# Minibinder variants against a MalT-like TPR protein

The target is a MalT-like TPR region domain-containing protein from Lewinellaceae, and the sequence may represent one domain of it.

Target sequence: METDFVQLGRGLLVAYARHDYPAVGGLARQYLSAAEHHRHSAYYGTAVHQANTLLGLMELREGRPDRAADYLLASARTPGSPQLTFLGPSMLLAESLLAAGQSSAVIHYLQECRKLWKLSFGTLGKWRRQIARGRVPDFGANLSYLIDYKTFG

Starting binder, 68 residues: GKTRAELEAEEAAFERRFGRYRARYLRWLRENSELKGTPAFERVKARFRARFGLIQARAEELDEERRQ

Computed backbone of the complex, before any changes:
Amino acid sequence: METDFVQLGRGLLVAYARHDYPAVGGLARQYLSAAEHHRHSAYYGTAVHQANTLLGLMELREGRPDRAADYLLASARTPGSPQLTFLGPSMLLAESLLAAGQSSAVIHYLQECRKLWKLSFGTLGKWRRQIARGRVPDFGANLSYLIDYKTFG
Amino acid sequence: GKTRAELEAEEAAFERRFGRYRARYLRWLRENSELKGTPAFERVKARFRARFGLIQARAEELDEERRQ
Repeated sequence: METDFVQLGRGLLVAYARHDYPAVGGLARQYLSAAEHHRHSAYYGTAVHQANTLLGLMELREGRPDRAADYLLASARTPGSPQLTFLGPSMLLAESLLAAGQSSAVIHYLQECRKLWKLSFGTLGKWRRQIARGRVPDFGANLSYLIDYKTFG
Repeated sequence: GKTRAELEAEEAAFERRFGRYRARYLRWLRENSELKGTPAFERVKARFRARFGLIQARAEELDEERRQ
């Protein structure tokens, strides 16, 4: 049921907020599996994005930045959603990968996000240019709103 | 028609208004997260979503004016 699918998403974000990292990996995979039964949901594209973002963060915690970069790019390979179109993609994993020296992967991610974030108003290009110059952009609400269970809806 | 400078000023003003609206929506979601799924919550969310659609249409109009 779609209610169970949405509750899996909430449970995943709550587990992350509580730092229950052993649970996050399993919940993210359950959420992705459930998403395949809800491909017409307004939440499908967001679920793919959220789950891959959190799996990437878990890989980074385990010292696997190349695998985390793969998850970053996978998170952008989604048909989109209202949340991604209007509010934009998560930059939480991207910021961590910049700190880990993976700026090329983050620039690629921002290019892929152009098809997702229709109301970016040039922000993706601005961030890309800042990163290319060795700066870390202020990502603002894109660090939290899809990953913080209190703002996701 | 409008000059390039006038179009850029309109785009900047529009971006600022959208930024405030986006922040208002995100704050509303945070403050009302326990009410998800209720009819009242879904009605307010639908109103925000409809206005984002109008904002998108307006953004497309400004992009069209810039190309001319």

The target's site includes a helical patch (Pro82, Phe86, Leu87), a loop bearing Trp117, Leu119 and Phe121, and the tail from Tyr145 to Gly153. The binder meets it with two helices and their connecting loop. All structures and changes in binding described here come from computation, not measurement. Each variant mutates the baseline, the best binder up to that point, and is compared with it.

## The tail and the helical patch

When p.Leu29Lys is applied, binding should stay about the same, and the baseline stands. Leu29 in helix 1 only grazes the target's tail. Lysine adds a hydrogen bond to the backbone of target Thr151, while binder Arg49 loses target Pro82.

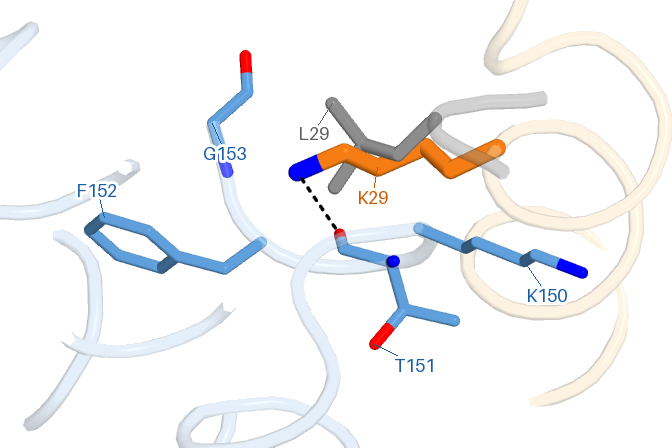
Binder p.Leu29Lys beside target Lys150 to Gly153, with the old side chain gray, the new one orange and target residues blue. Only one of the repeated predictions is pictured each time, with dashes for its possible hydrogen bonds; a bond that most other predictions lack is treated as absent in the text.

Carrying p.Gly53Met, the binder probably binds much like the baseline, which is retained. Methionine turns a marginal helix 2 contact with target Phe86 into closer packing, with no evident benefit.

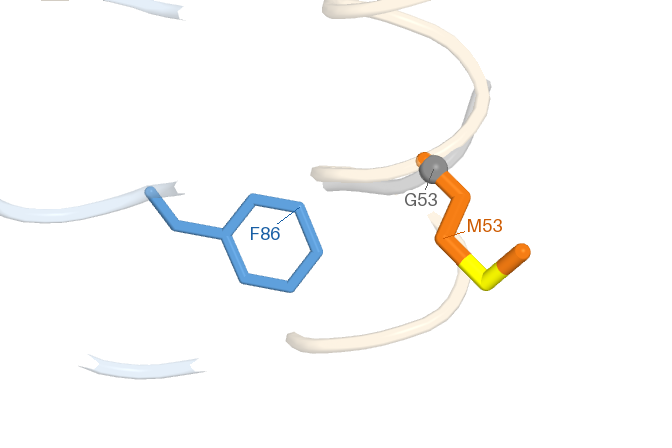
Binder p.Gly53Met with target Phe86.

Scoring p.Phe18Leu + p.Phe52Glu suggests poorer binding, and the pair is dropped. Phe18 in helix 1 rests against target Leu119 and Phe121, whereas the smaller leucine only skims target Phe86 and Leu119. In helix 2, Glu52 keeps target Phe86 but loses Leu87. Either loss of nonpolar packing could contribute.

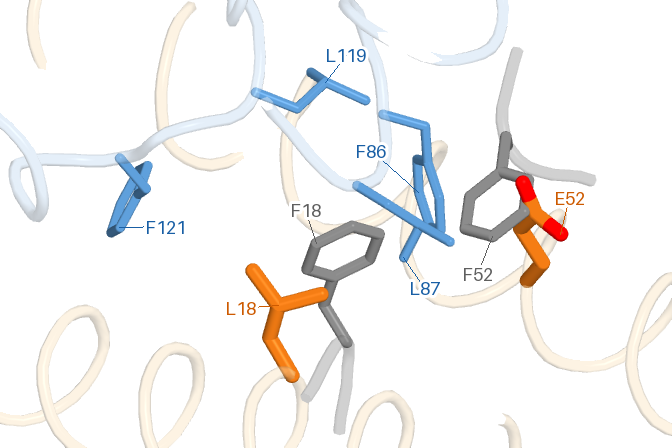
Binder p.Phe18Leu + p.Phe52Glu with target Phe86, Leu87, Leu119 and Phe121.

The pair p.Phe18Met + p.Arg30Leu leaves a far weaker binder in the prediction and is discarded. It replaces the helix 1 ring facing target Leu119 and Phe121, and the arginine lying against target Thr151. The complex cannot be modelled reliably, so contacts cannot explain the drop.

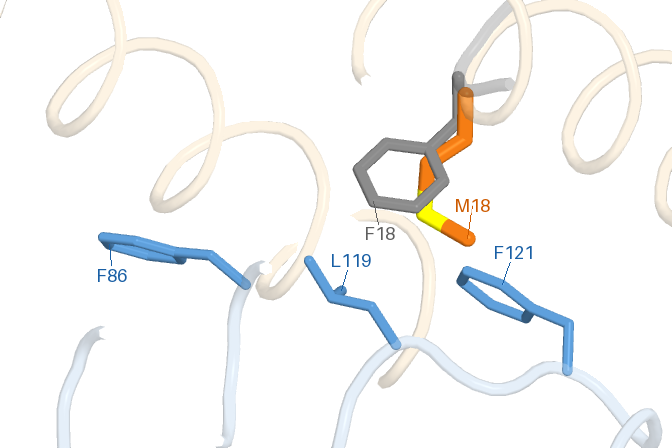
Binder p.Phe18Met with target Phe86, Leu119 and Phe121.

The mutation p.Leu26Tyr likely leaves complex formation unaffected and is not kept. Leu26 in helix 1 touches target Leu87 and Tyr145. Tyrosine instead meets target Tyr145 and Thr151 and hydrogen-bonds to Ser144 and Asp148, while binder Arg30 gains a salt bridge to that aspartate. Arg30 also nears the like charge of target Lys150, and helix 2 loses contacts with target Pro82, Leu87 and Gly153, which may cancel the gains.

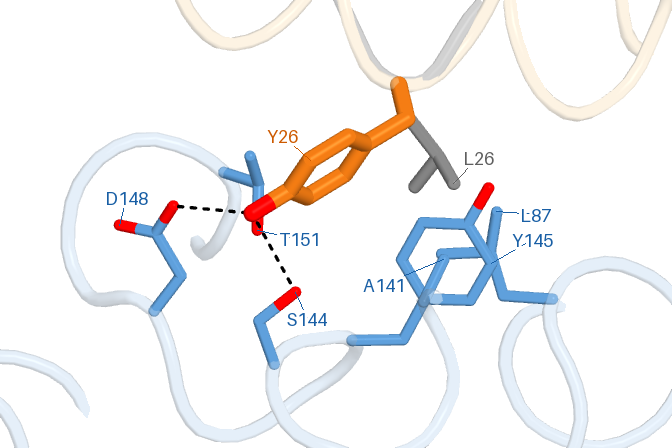
Binder p.Leu26Tyr with target Leu87, Ser144, Tyr145, Asp148 and Thr151.

## Helix 2 and its neighbours

When p.Phe52Glu is applied alone, binding should weaken, so Phe52 stays. Glutamate again touches target Phe86 but not Leu87, and a carboxylate is probably costly to bury against these nonpolar side chains. This mutation could thus account for the earlier paired loss, leaving the effect of p.Phe18Leu unresolved.

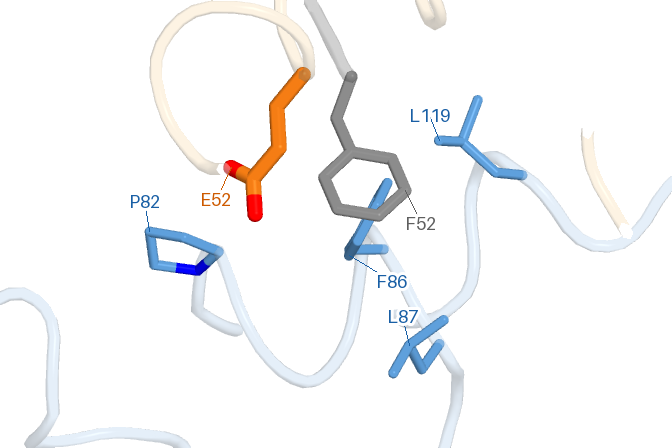
Binder p.Phe52Glu with target Pro82, Phe86, Leu87 and Leu119.

Carrying p.Arg49Tyr, the binder is probably stronger, and it becomes the baseline. Arg49 in helix 2 contacts target Pro82. Tyrosine keeps that contact, reaches target Phe86 and hydrogen-bonds to the backbone of target Gly153. An aromatic ring plausibly suits the proline and phenylalanine surfaces better than a flexible, charged chain.

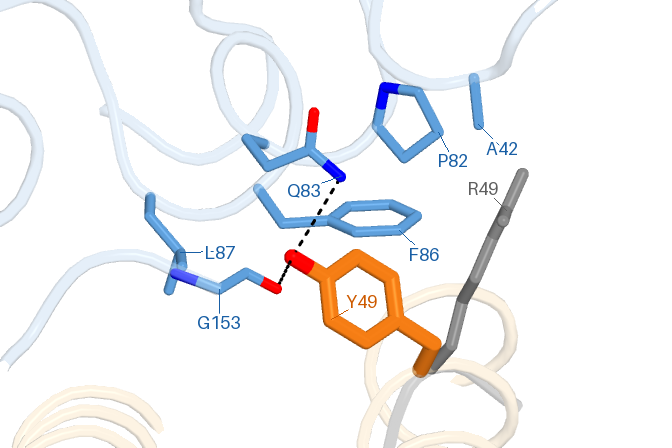
Binder p.Arg49Tyr with target Pro82, Gln83, Phe86, Leu87 and Gly153.

Scoring p.Leu26Gly + p.Lys45Trp suggests much poorer binding, and neither mutation is kept. Glycine removes the side chain touching target Tyr145 and may destabilize helix 1. Bulky tryptophan replaces a helix 2 lysine that hydrogen-bonds to target Tyr43 and the Gly153 backbone. With no dependable model of this complex, the cause remains open.

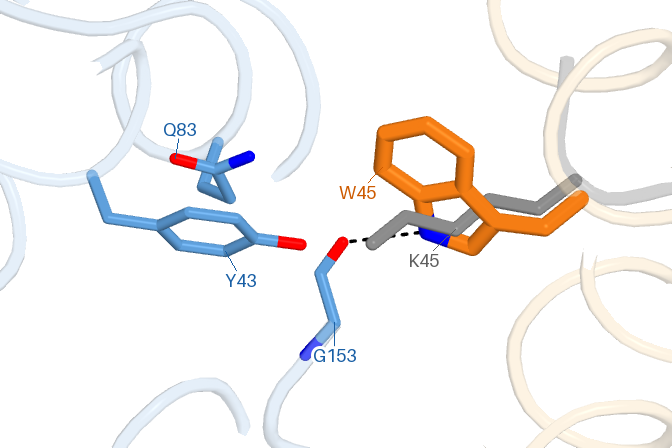
Binder p.Lys45Trp with target Tyr43, Gln83 and Gly153.

## Helix 1, from the target's Phe121 loop to its tail

The pair p.Phe14Leu + p.Leu29Phe is predicted to leave the binder stronger and enters the baseline. Both sit in helix 1. Leu14 preserves the contact with target Phe121, which binder Ile55 now also reaches. Where Leu29 met only target Thr151, Phe29 spans Lys150 to Gly153. That broader cover of the tail is a plausible cause, though neither mutation is tested alone.

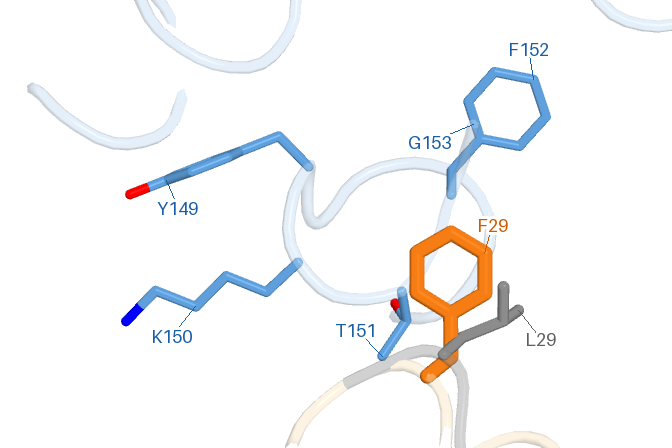
Binder p.Leu29Phe with target Tyr149 to Gly153.

Combining p.Phe18Tyr + p.Ala59Lys likely favors complex formation, and both are carried forward. Tyr18 keeps a ring against target Leu119 and Phe121, trades Leu87 for Phe86, and hydrogen-bonds to target Trp117 and the Phe86 backbone. Lys59 in helix 2 touches target Phe121, as alanine did. The new hydroxyl may help by pairing with polar groups amid nonpolar surface, but the two effects cannot be separated.

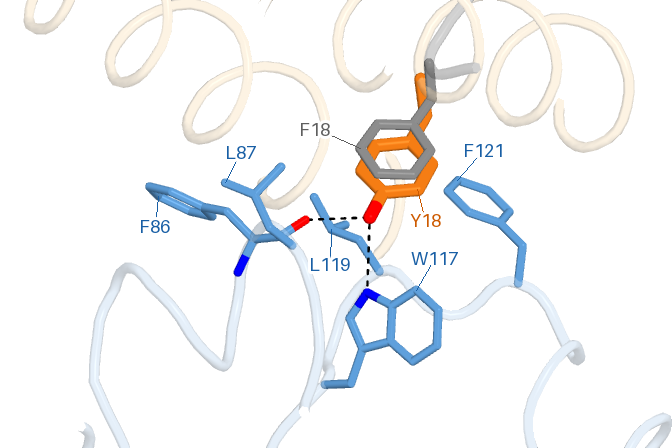
Binder p.Phe18Tyr with target Phe86, Leu87, Trp117, Leu119 and Phe121.

When p.Leu14Ile is applied, binding should remain much as it is, so Leu14 stays. Both isomers offer similar nonpolar bulk to target Phe121.

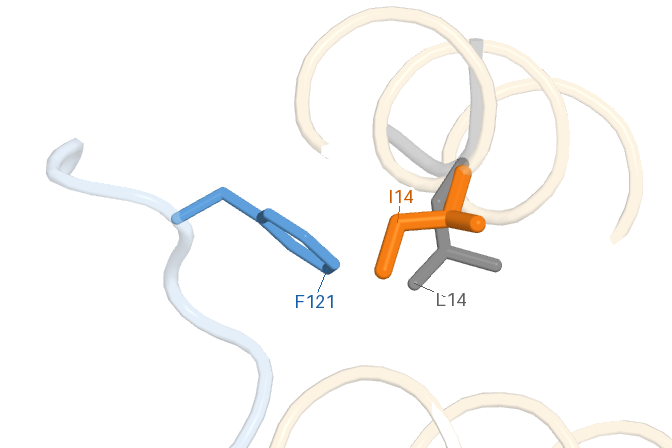
Binder p.Leu14Ile with target Phe121.

Carrying p.Leu26Phe, the binder is probably no different in strength, and the baseline holds. The ring keeps target Tyr145 and adds Leu87 and Ala141, while binder Tyr18 loses its packing against target Phe86.

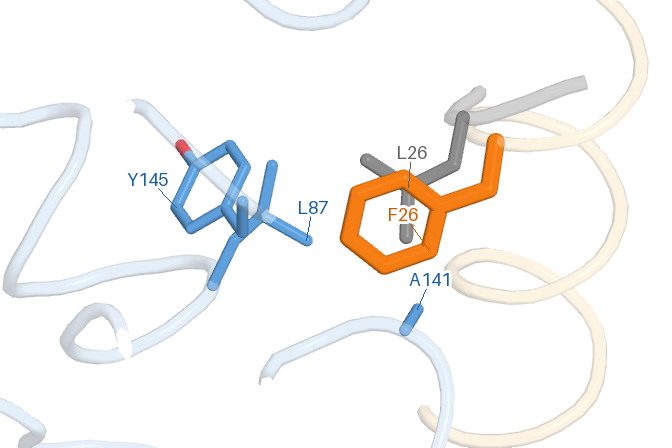
Binder p.Leu26Phe with target Leu87, Ala141 and Tyr145.

Scoring p.Glu11Trp + p.Glu15Ile suggests essentially unchanged binding, and both glutamates remain. These helix 1 positions touch target Phe121 before and after, so the carbon stems of the glutamates may already supply enough contact.

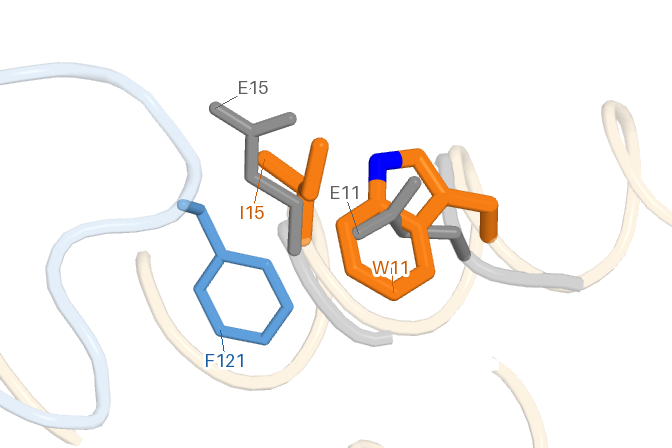
Binder p.Glu11Trp + p.Glu15Ile with target Phe121.

## The binder's loop and flanking helices

The pair p.Leu26Phe + p.Lys36Glu is expected to leave an equally good binder and is not adopted. Phe26 again reaches target Leu87, Ala141 and Tyr145. In the loop, Glu36 turns a like-charge approach to target Arg10 into a salt bridge, but exchanges hydrogen bonds to the target backbone at Tyr149 and Phe152 for bonding at Gly153. That exchange may offset the better charge match.

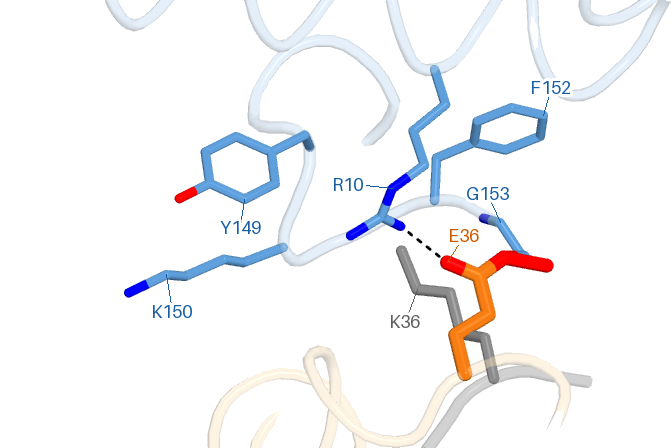
Binder p.Lys36Glu with target Arg10, Tyr149, Phe152 and Gly153.

Introducing p.Glu15Leu + p.Phe52Met likely disfavors complex formation, and the baseline stands. Leu15 still touches target Phe121, while Met52 keeps target Phe86 but loses Leu87, which binder Phe48 now meets. Binder Tyr18 and Phe29 also lose packing against target Phe86 and Lys150, respectively. A preference for a ring at position 52 fits this and the glutamate result, though Leu15 may contribute.

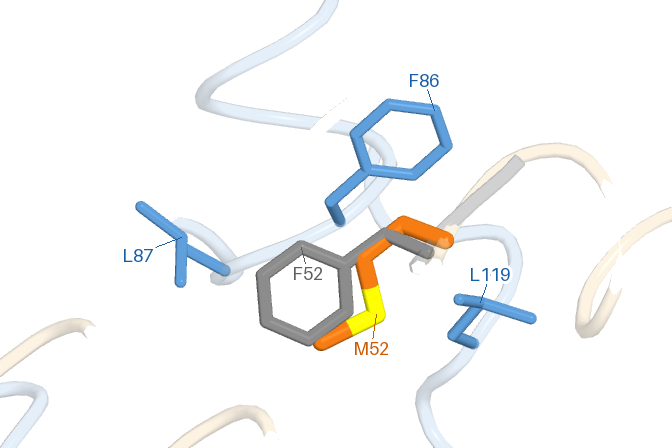
Binder p.Phe52Met with target Phe86, Leu87 and Leu119.

When p.Ile55Phe is applied, binding should hold roughly steady, and Ile55 stays. Isoleucine in helix 2 contacts target Leu119 and Phe121, whereas the ring meets only Leu119, which binder Gln56 loses. The rearrangement appears to be tolerated.

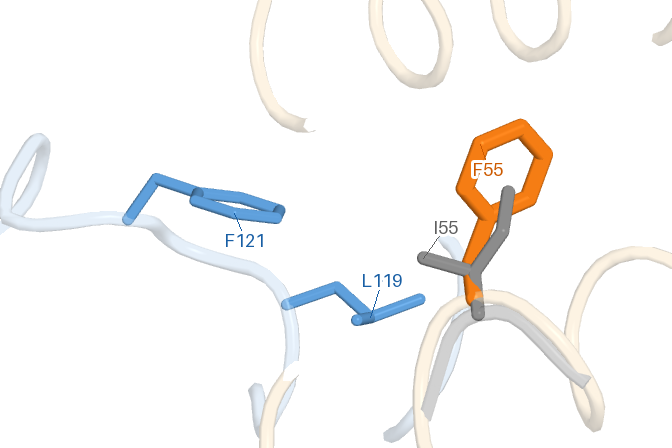
Binder p.Ile55Phe with target Leu119 and Phe121.

## The whole interface

The highest-ranked design carries p.Phe14Leu + p.Phe18Tyr + p.Leu29Phe + p.Arg49Tyr + p.Ala59Lys. It is predicted to bind far better than the start, and its interface is modelled with confidence.

Final binder: GKTRAELEAEEAALERRYGRYRARYLRWFRENSELKGTPAFERVKARFYARFGLIQARKEELDEERRQ

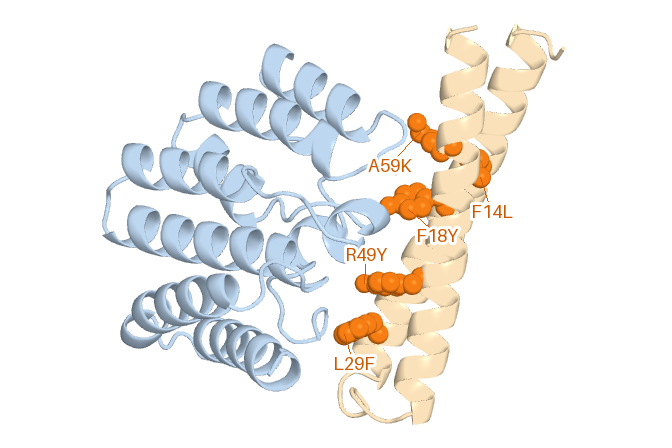
The final complex, with the target pale blue, the binder pale orange and side chains that differ from the start as orange spheres.

The predictions favor aromatic binder residues around target Phe86. Tyr49 against target Pro82 and Phe86, and Phe52 against target Phe86 and Leu87, have support from single mutations. The hydrogen bond from Tyr49 to target Gly153 is absent from the final model, so its ring may matter most. Paired mutations support binder Tyr18, which combines packing with hydrogen bonds, and Phe29 across the target's tail, alongside Lys59 and Leu14 near target Phe121.

Polar contacts complete the modelled interface: binder Arg22 bonds to target Asn142 and the Leu87 backbone, binder Lys36 to the tail backbone, and binder Lys45 to target Tyr43 and Gly153. Larger or more nonpolar side chains tried at binder positions 11, 15, 26, 53 and 55 bring no predicted gain, nor does the variant with a salt bridge to target Arg10. The predictions argue against a carboxylate at position 52 and, on paired evidence only, against giving up the ring at 18, using methionine at 52, or removing Leu26 and Lys45 together.